Let's begin on the surface of the target, a 4-oxalocrotonate tautomerase family enzyme from Hyphomicrobiales; the stretch shown may be one domain of it. The patch our binder covered had two sides. One was a helix offering E26, L27 and K30: an acid, a greasy residue and a base within two turns. The other ran from K102 through A106 and T108 to G109, mostly small side chains, with backbone exposed near the end.

Target: MTRYVAGGDGLMPLVKLNIRRGRPAELRRKILSAVQSALVETMSVPDADKFQLVNQYDEEDFVHTAAYLDMNYSRDLVMIEIIFIEGRSDEIKKSLIAAISKKIVAATGMNSDDVFLMIQEVNRTNVSFGRGVAQRAA

The binder was a nanobody, and both chains are numbered sequentially from their first residue.

Starting nanobody: DVQLVESGGGVVQPGGSLRLSCVASGYTFIINVIGWYRQAPGKEREKVAHITEDGFALYADSAKGRFTISRDESKNTVYLQMNSLRPEDTAAYYCRALVDFGLKFYWGQGTLVTVSS

The predicted pose of the binder on its target:
């Protein structure tokens, strides 16, 4: 039986922003800040609790379909992965997805079609924050 | 509803300049993004530039270095300063406002820019 840990007890998301090379540094920073703000708002993540990576790709290494489910992807497409310990409801995760899109659009002016997002949940035994220990499973 | 009124279009010689204005009015107190698009005859509408509520601007490659988008905070007005105009800049220029965090958008009716000798 898995108990949820309420409040600021160690969700600690890892955010990966996958983006074409050549996009302005300020744009990349605004995207990451929007994602963090959405996590704070919907998931009660403390603002200081962040692990964020920007992965930049040459054109030939960033491959995607032109359209999917009526989204039309432009050269501005970003693909965001958010990895965190499981335990939040489906409703909260859907709220996170919506908040990320809204905050990115407001902060950057990007088309919402170009904000691809995937949440990956992991068991608390599958995360080590260091020293070879799964801190949330101990 | 948001209403957008463009002005400042006209006929200009190559190398000339024009300043387009987009005045936004209506129901929304905060417009997330206002941008300029253009459509030349026989071509698809393309983004030229946009500016966010807090003043962050992004430009299409065709506009970089020649065009500047700006906002007048005291008047819900967005400008597009177009310098070093070329015949290929000839198009109808449209203002677009994004509201409700990208869920709704509104177009102006456009202003015509013609660059010719």
């Amino acid at each position: 039986m898995t108990r949820y840990v309420a409040g600021g007890d160690g969700l600690m998301p890892l955010v990966k922003l996958n983006i074409r090379r050549g996009r302005p540094a300020e744009l990349r920073r605004k995207i990451l800040s929007a994602v963090q703000s959405a996590l704070v708002e919907t998931m009660s993540v403390p603002d200081a609790d962040k692990f964020q990576l920007v992965n930049q790709y040459d054109e030939e290494d960033f491959v995607h379909t032109a359209a999917y489910l009526d989204m039309n992807y432009s050269r501005d497409l970003v693909m965001i992965e958010i990895i965190f310990i499981e335990g939040r409801s489906d409703e909260i995760k859907k709220s996170l997805i919506a908040a990320i899109s809204k905050k990115i659009v407001a902060a950057t002016g990007m088309n919402s079609d170009d904000v691809f997002l995937m949440i990956q949940e992991v068991n608390r035994t599958n995360v080590s924050f260091g020293r070879g220990v799964a801190q949330r499973a101990a | 509803d948001v209403q957008l009124v463009e002005s400042g279009g006209g006929v200009v010689q190559p190398g000339g300049s024009l300043r387009l204005s987009c005045v936004a009015s209506g129901y929304t107190f905060i417009i997330n993004v206002i941008g300029w698009y253009r459509q030349a005859p026989g071509k698809e509408r393309e983004k030229v530039a946009h500016i966010t509520e807090d003043g962050f601007a992004l430009y299409a490659d065709s506009a970089k270095g020649r065009f500047t988008i700006s906002r007048d905070e005291s008047k819900n007005t967005v400008y597009l300063q177009m310098n070093s105009l070329r015949p290929e800049d000839t198009a109808a220029y449209y203002c677009r406002a994004l509201v409700d965090f990208g869920l709704k958008f509104y177009w102006g009716q456009g202003t015509l820019v013609t660059v010719s000798s």

In the starting model, binder F56 lay across target E26, L27, K30 and T108, while binder D54 formed a salt bridge with K30. Binder H50 hydrogen-bonded to the backbone of T108 and rested on G109, which V33 also touched. T52 sat against T108, and F101 against K102 and A106.

No one measured binding here: the structures were computed, and so was every verdict on whether a swap helped, hurt or did nothing.

## Candidate 1: H50M, F56Y, L98Y

Three swaps came together. H50 held the T108 backbone and G109, F56 covered E26, L27, K30 and T108, and L98 only grazed V105 of the target.

Effect of the three swaps on target engagement, as predicted: greatly reduced relative to the best design so far, which was still the start. The model could not place this candidate dependably, so there were no new contacts to read. One likely factor is that methionine cannot replace histidine's polar hydrogen bond, but the trio hid each swap's share.

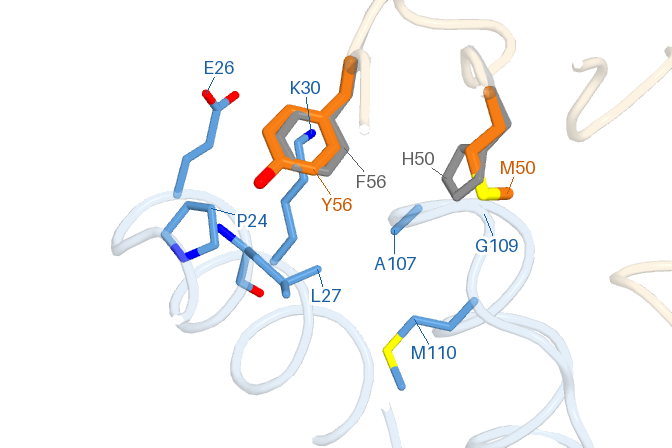
H50M and F56Y laid onto the earlier design's pose, with old side chains gray, new ones orange, and target residues P24, E26, L27, K30, A107, G109 and M110 blue. Only one of the repeated predictions is pictured each time, with dashes for its possible hydrogen bonds; some don't hold up in repeat predictions, and the text doesn't count them.

## Candidate 2: N32L, L103F

Here N32 brushed target A106, and L103 made slight contact with target K102.

Were the binder to take on N32L and L103F, the predicted result would be an improvement in binding. Both were carried forward. F103 now lay against K102 and V105, while L32 still just brushed A106. F101 gave up its contacts with K102 and A106, so one phenylalanine seemed to take over from another. The larger aromatic side chain at 103 probably helped, though the pair was never separated.

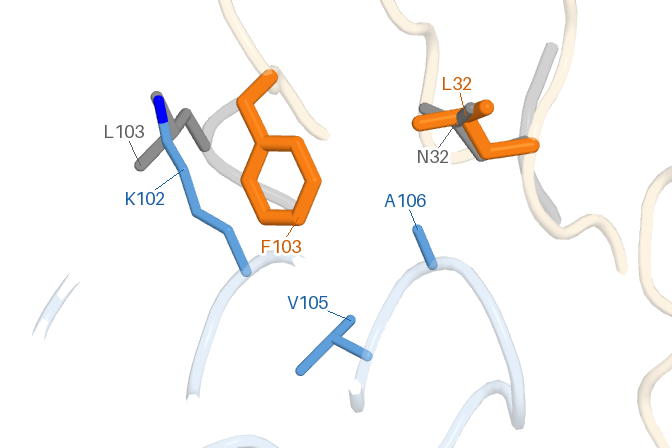
N32L and L103F, with the old binder laid onto the new pose, near target residues K102, V105 and A106.

## Candidate 3: T52Y

This was a single swap, at a CDR2 position where T52 sat against target T108.

What T52Y does to binding, by prediction, is weaken it, and by a lot. The best design so far kept its threonine. No reliable pose came back, so the new contacts are unknown. Tyrosine is much bulkier than threonine, and my inference is that there was little room for it beside T108.

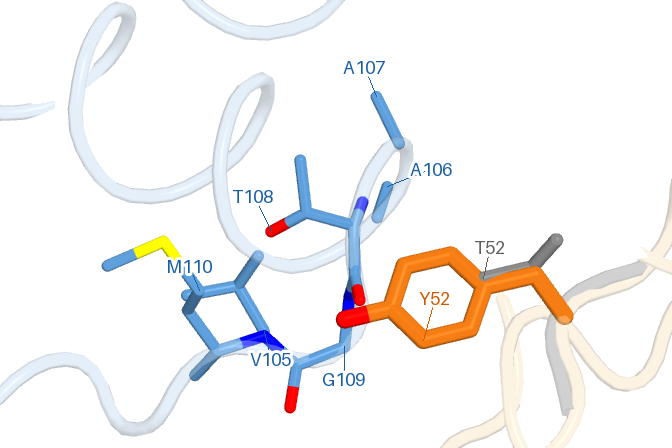
T52Y laid onto the earlier design's pose, near target residues V105, A106, A107, T108, G109 and M110.

## Candidate 4: L32E, F56P, F103I

L32 brushed target A106, F56 spanned E26, L27, K30 and T108, and F103 lay on K102 and V105.

My guess, following the computed ranking, is that L32E, F56P and F103I together weaken binding severely. None was kept. The placement was again too uncertain to describe. Two aromatic rings went at once, and that loss of contact surface may account for much of the drop, but the blame can't be divided.

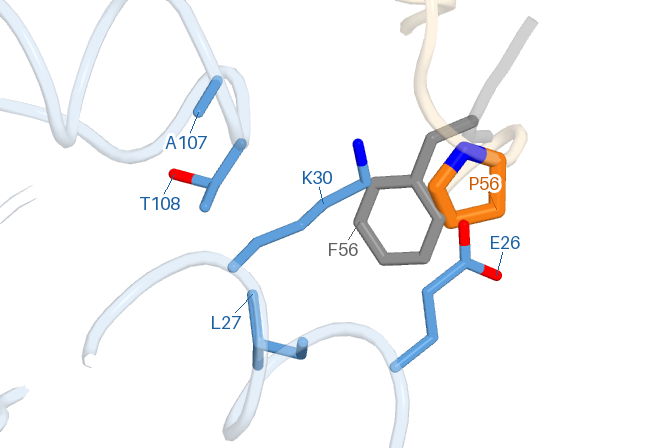
F56P laid onto the earlier design's pose, near target residues E26, L27, K30, A107 and T108.

## Candidate 5: L32Y, L98Y

Both old leucines made only light contact, L32 with target A106 and L98 with target V105.

As a log line: L32Y plus L98Y, against the best design so far, predicted much worse. Neither swap was kept. Yet the model showed more contact, not less: Y32 lay on A106, Y98 reached V105 and A106, and H50 gained T108. Binder D54 also came near E26, a like charge. The contacts don't explain so large a fall, and it's a useful reminder that counting them can mislead.

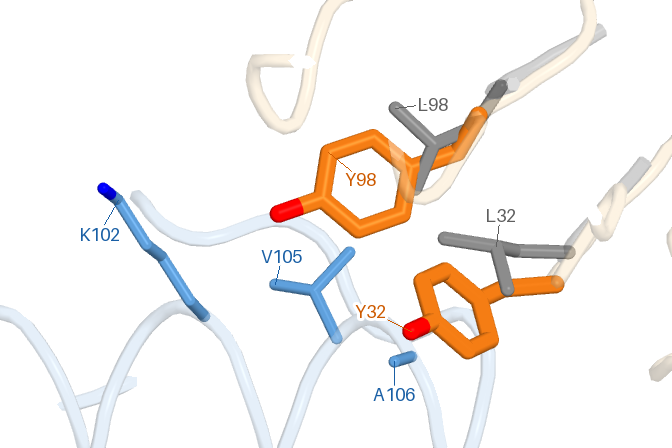
L32Y and L98Y near target residues K102, V105 and A106.

## Candidate 6: F56V

Now F56 changed alone. It was the broadest contact in CDR2, covering target E26, L27, K30 and T108.

Effect of F56V on target engagement, again a prediction: strongly reduced relative to the best design so far, so F56 stayed. No trustworthy pose emerged. Valine is greasy too, but it is smaller and has no ring, so it probably could not cover the same stretch of helix.

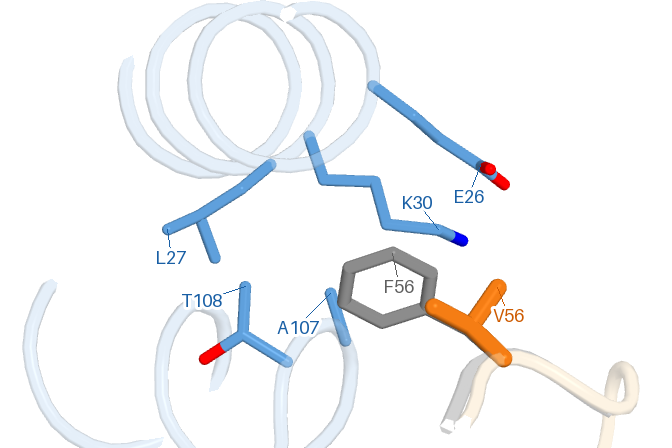
F56V laid onto the earlier design's pose, near target residues E26, L27, K30, A107 and T108.

## Candidate 7: L32V, L58P

L32 brushed target A106, and L58, late in CDR2, lightly touched target P24, L27 and T108.

Were the binder to take on L32V and L58P, the expected result would be a marked loss of binding. Both leucines remained. The model settled on no firm placement. Proline restricts the backbone, which may have disturbed CDR2, but L32V came along too and its part is unknown.

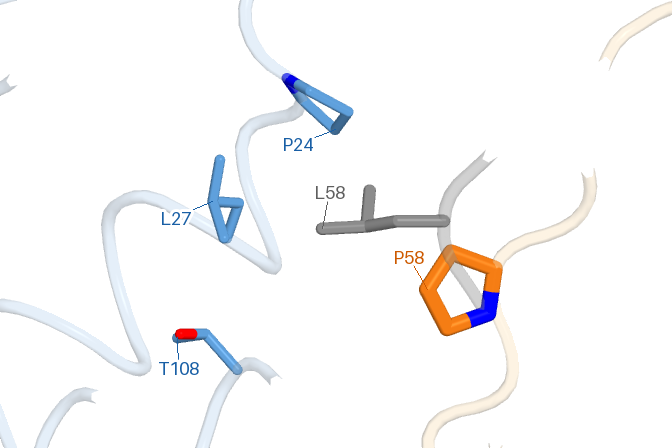
L58P near target residues P24, L27 and T108.

## Candidate 8: E53K, A57I, L58E

Neither E53 nor A57 had a steady contact with the target. L58 lightly touched P24, L27 and T108.

What E53K, A57I and L58E do to binding, as modelled, is weaken it, and heavily. The best design so far was unchanged. With no dependable pose, we can only infer: L58E put a charge where a greasy side chain had faced P24 and L27, a plausible cost. The other two swaps may have contributed.

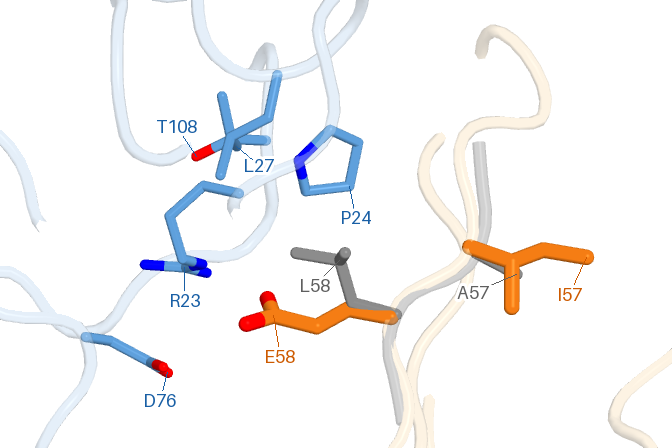
A57I and L58E laid onto the earlier design's pose, near target residues R23, P24, L27, D76 and T108.

## Candidate 9: T28D, T52V, F105W

T28 and F105 had no steady target contact, while T52 sat against target T108.

My guess, again from the computed ranking, is that T28D, T52V and F105W together strengthen binding. All three were carried forward. V52 lay on both A107 and T108, W105 grazed V105, and D28 still touched nothing steadily. There were debits as well: F56 lost T108, and D54 drew near the like charge of E26. Valine is about threonine's size but less polar, which may have suited A107, though the gain belongs to the set.

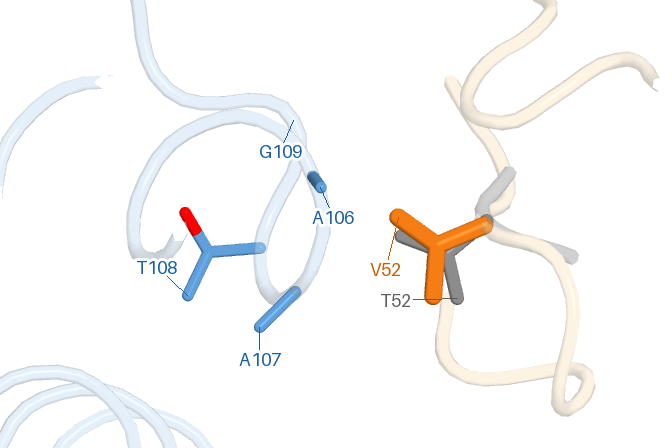
T52V near target residues A106, A107, T108 and G109.

## Candidate 10: V52W

This was the same position, now on its own. V52 rested on target A107 and T108.

As a log line: V52W, against the best design so far, predicted far worse. Valine stayed. The model gave no pose worth interpreting. Tryptophan is greasy, so polarity is an unlikely culprit; size is the simpler inference, and it agrees with what T52Y did.

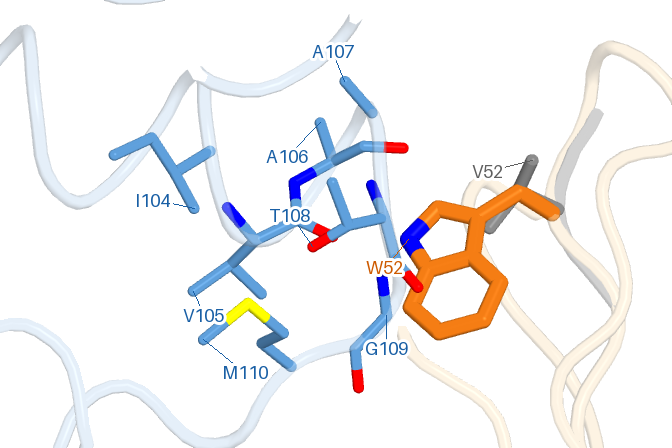
V52W laid onto the earlier design's pose, near target residues I104, V105, A106, A107, T108, G109 and M110.

## Candidate 11: L58M

L58 lightly touched target R23, P24, L27 and T108.

Effect of L58M on target engagement, by prediction: improved relative to the best design so far. It was carried forward, and as a lone swap it owns its result. M58 now lay firmly on L27 and M110, and F56 regained T108. Methionine is long, flexible and greasy, which probably let it make fuller contact with these nonpolar neighbors.

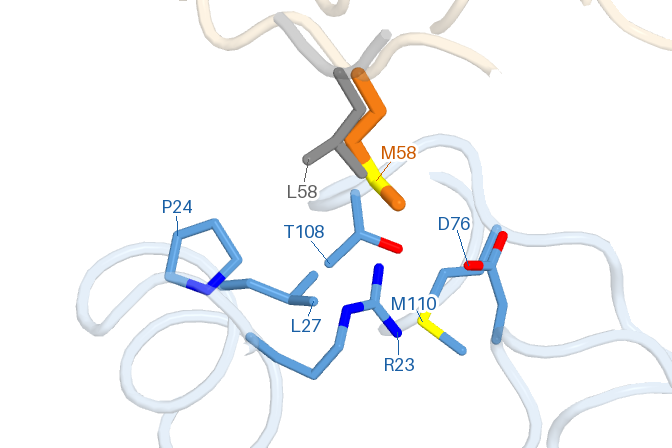
L58M near target residues R23, P24, L27, D76, T108 and M110.

## Candidate 12: V52Y, F56Y, F103W

V52 touched target A107 and T108, F56 covered E26, L27, K30 and T108, and F103 lay on K102 and V105.

Were the binder to take on V52Y, F56Y and F103W, the predicted result would be a severe loss of binding. None was adopted. The pose was not dependable. V52Y again set a bulky side chain against small neighbors, a likely part of the trouble, but the three can't be told apart.

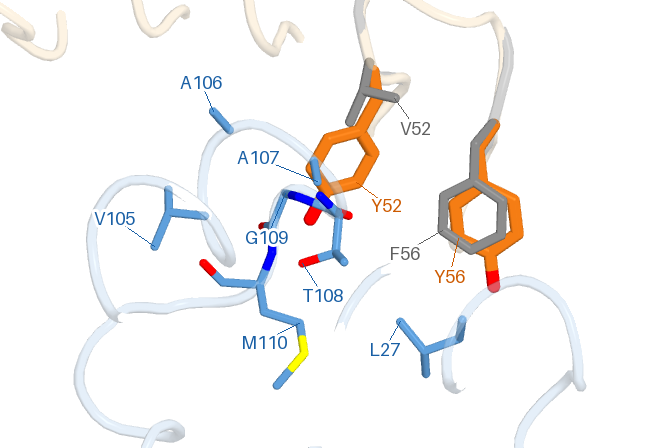
V52Y and F56Y laid onto the earlier design's pose, near target residues L27, V105, A106, A107, T108, G109 and M110.

## Candidate 13: H50N, M58Y

H50 hydrogen-bonded to the T108 backbone and rested on G109. M58 lay on target L27 and M110.

What H50N and M58Y do to binding, on the computed evidence, is weaken it greatly. H50 and M58 stayed. No clear placement was found. Asparagine is polar but smaller than histidine, so it may not have made the same contacts; M58Y could equally be responsible.

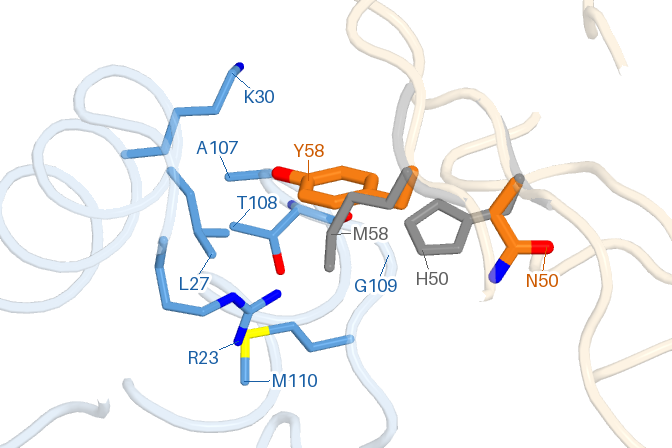
H50N and M58Y laid onto the earlier design's pose, near target residues R23, L27, K30, A107, T108, G109 and M110.

## Candidate 14: F56L

F56 was changed alone once more, from its place over target E26, L27, K30 and T108.

My guess, in line with the prediction, is that F56L weakens binding, and by a wide margin. Phenylalanine stayed. This time there were contacts to read: L56 kept E26 and K30 but lost L27 and T108. Leucine is greasy but lacks the flat aromatic ring, so greasiness alone was apparently not enough.

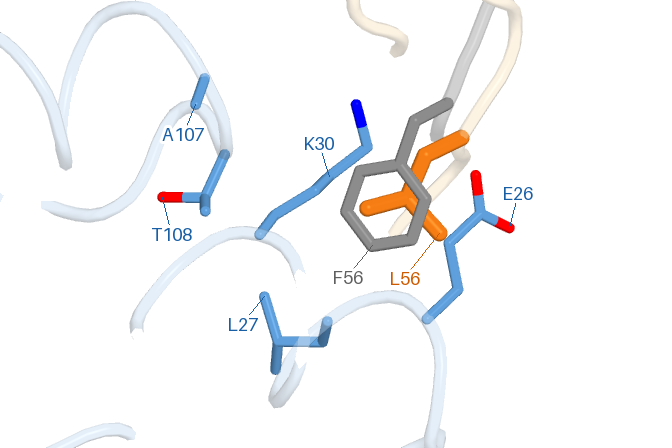
F56L near target residues E26, L27, K30, A107 and T108.

## Candidate 15: L32F, D54L, F103I

L32 brushed target A106, and F103 lay on K102 and V105. D54 held its salt bridge to K30, with the like charge of E26 close by.

As a log line: L32F, D54L and F103I, against the best design so far, predicted far worse. All three were set aside. No confident placement came back. Leucine carries no charge, so D54L would have removed the salt bridge to K30, a probable cost within an unresolved trio.

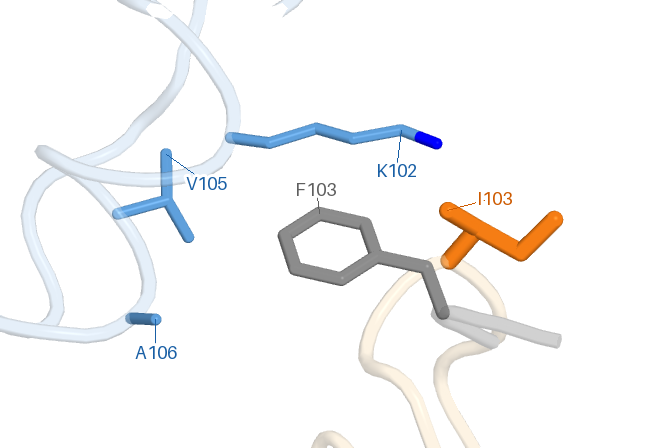
F103I laid onto the earlier design's pose, near target residues K102, V105 and A106.

## Where the design ended

The overall best was the candidate that brought in L58M, which also carried N32L, L103F, T28D, T52V and F105W. It was predicted to be far better than the start, with moderate confidence in its interface. That model also showed two unaltered framework residues at work: K47 hydrogen-bonded to the backbone of G109, and D61 paired with target R75.

Final nanobody: DVQLVESGGGVVQPGGSLRLSCVASGYDFIILVIGWYRQAPGKEREKVAHIVEDGFAMYADSAKGRFTISRDESKNTVYLQMNSLRPEDTAAYYCRALVDFGFKWYWGQGTLVTVSS

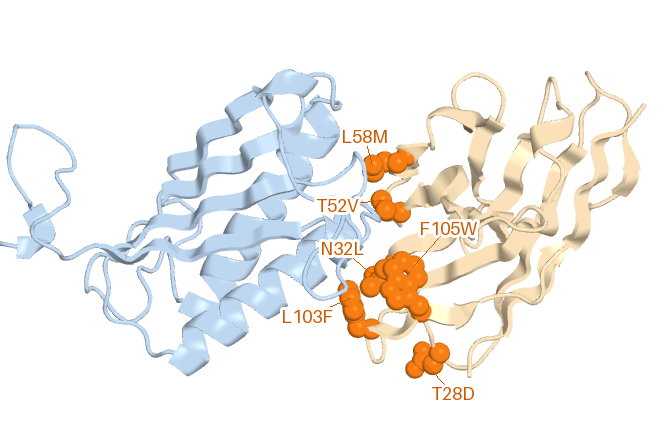
The whole final complex, target pale blue and binder pale orange, with side chains that differ from the start as orange spheres.

## What this target wants from a binder

The predictions favor a phenylalanine at 56, lying over E26, L27, K30 and T108. Valine and leucine each failed there alone; tyrosine and proline failed only in company. At 52 they favor something small: tyrosine and tryptophan each lost alone, while valine arrived in a winning set. At 58 they favor a flexible, greasy methionine against L27 and M110. Proline, glutamate and tyrosine did poorly there, always alongside other swaps.

Other lessons are softer. Phenylalanine at 103 suited K102 and V105, but it came in with L32, and its replacements were never tried alone. Keeping H50 for the T108 backbone and D54 for K30 looks sensible, though both were changed only in groups. V33, K47 and D61 were never tested.

What to avoid, then, is bulk at 52, losing the aromatic ring at 56, and trusting extra contacts by themselves: the tyrosines at 32 and 98 added some and were still predicted to bind much worse.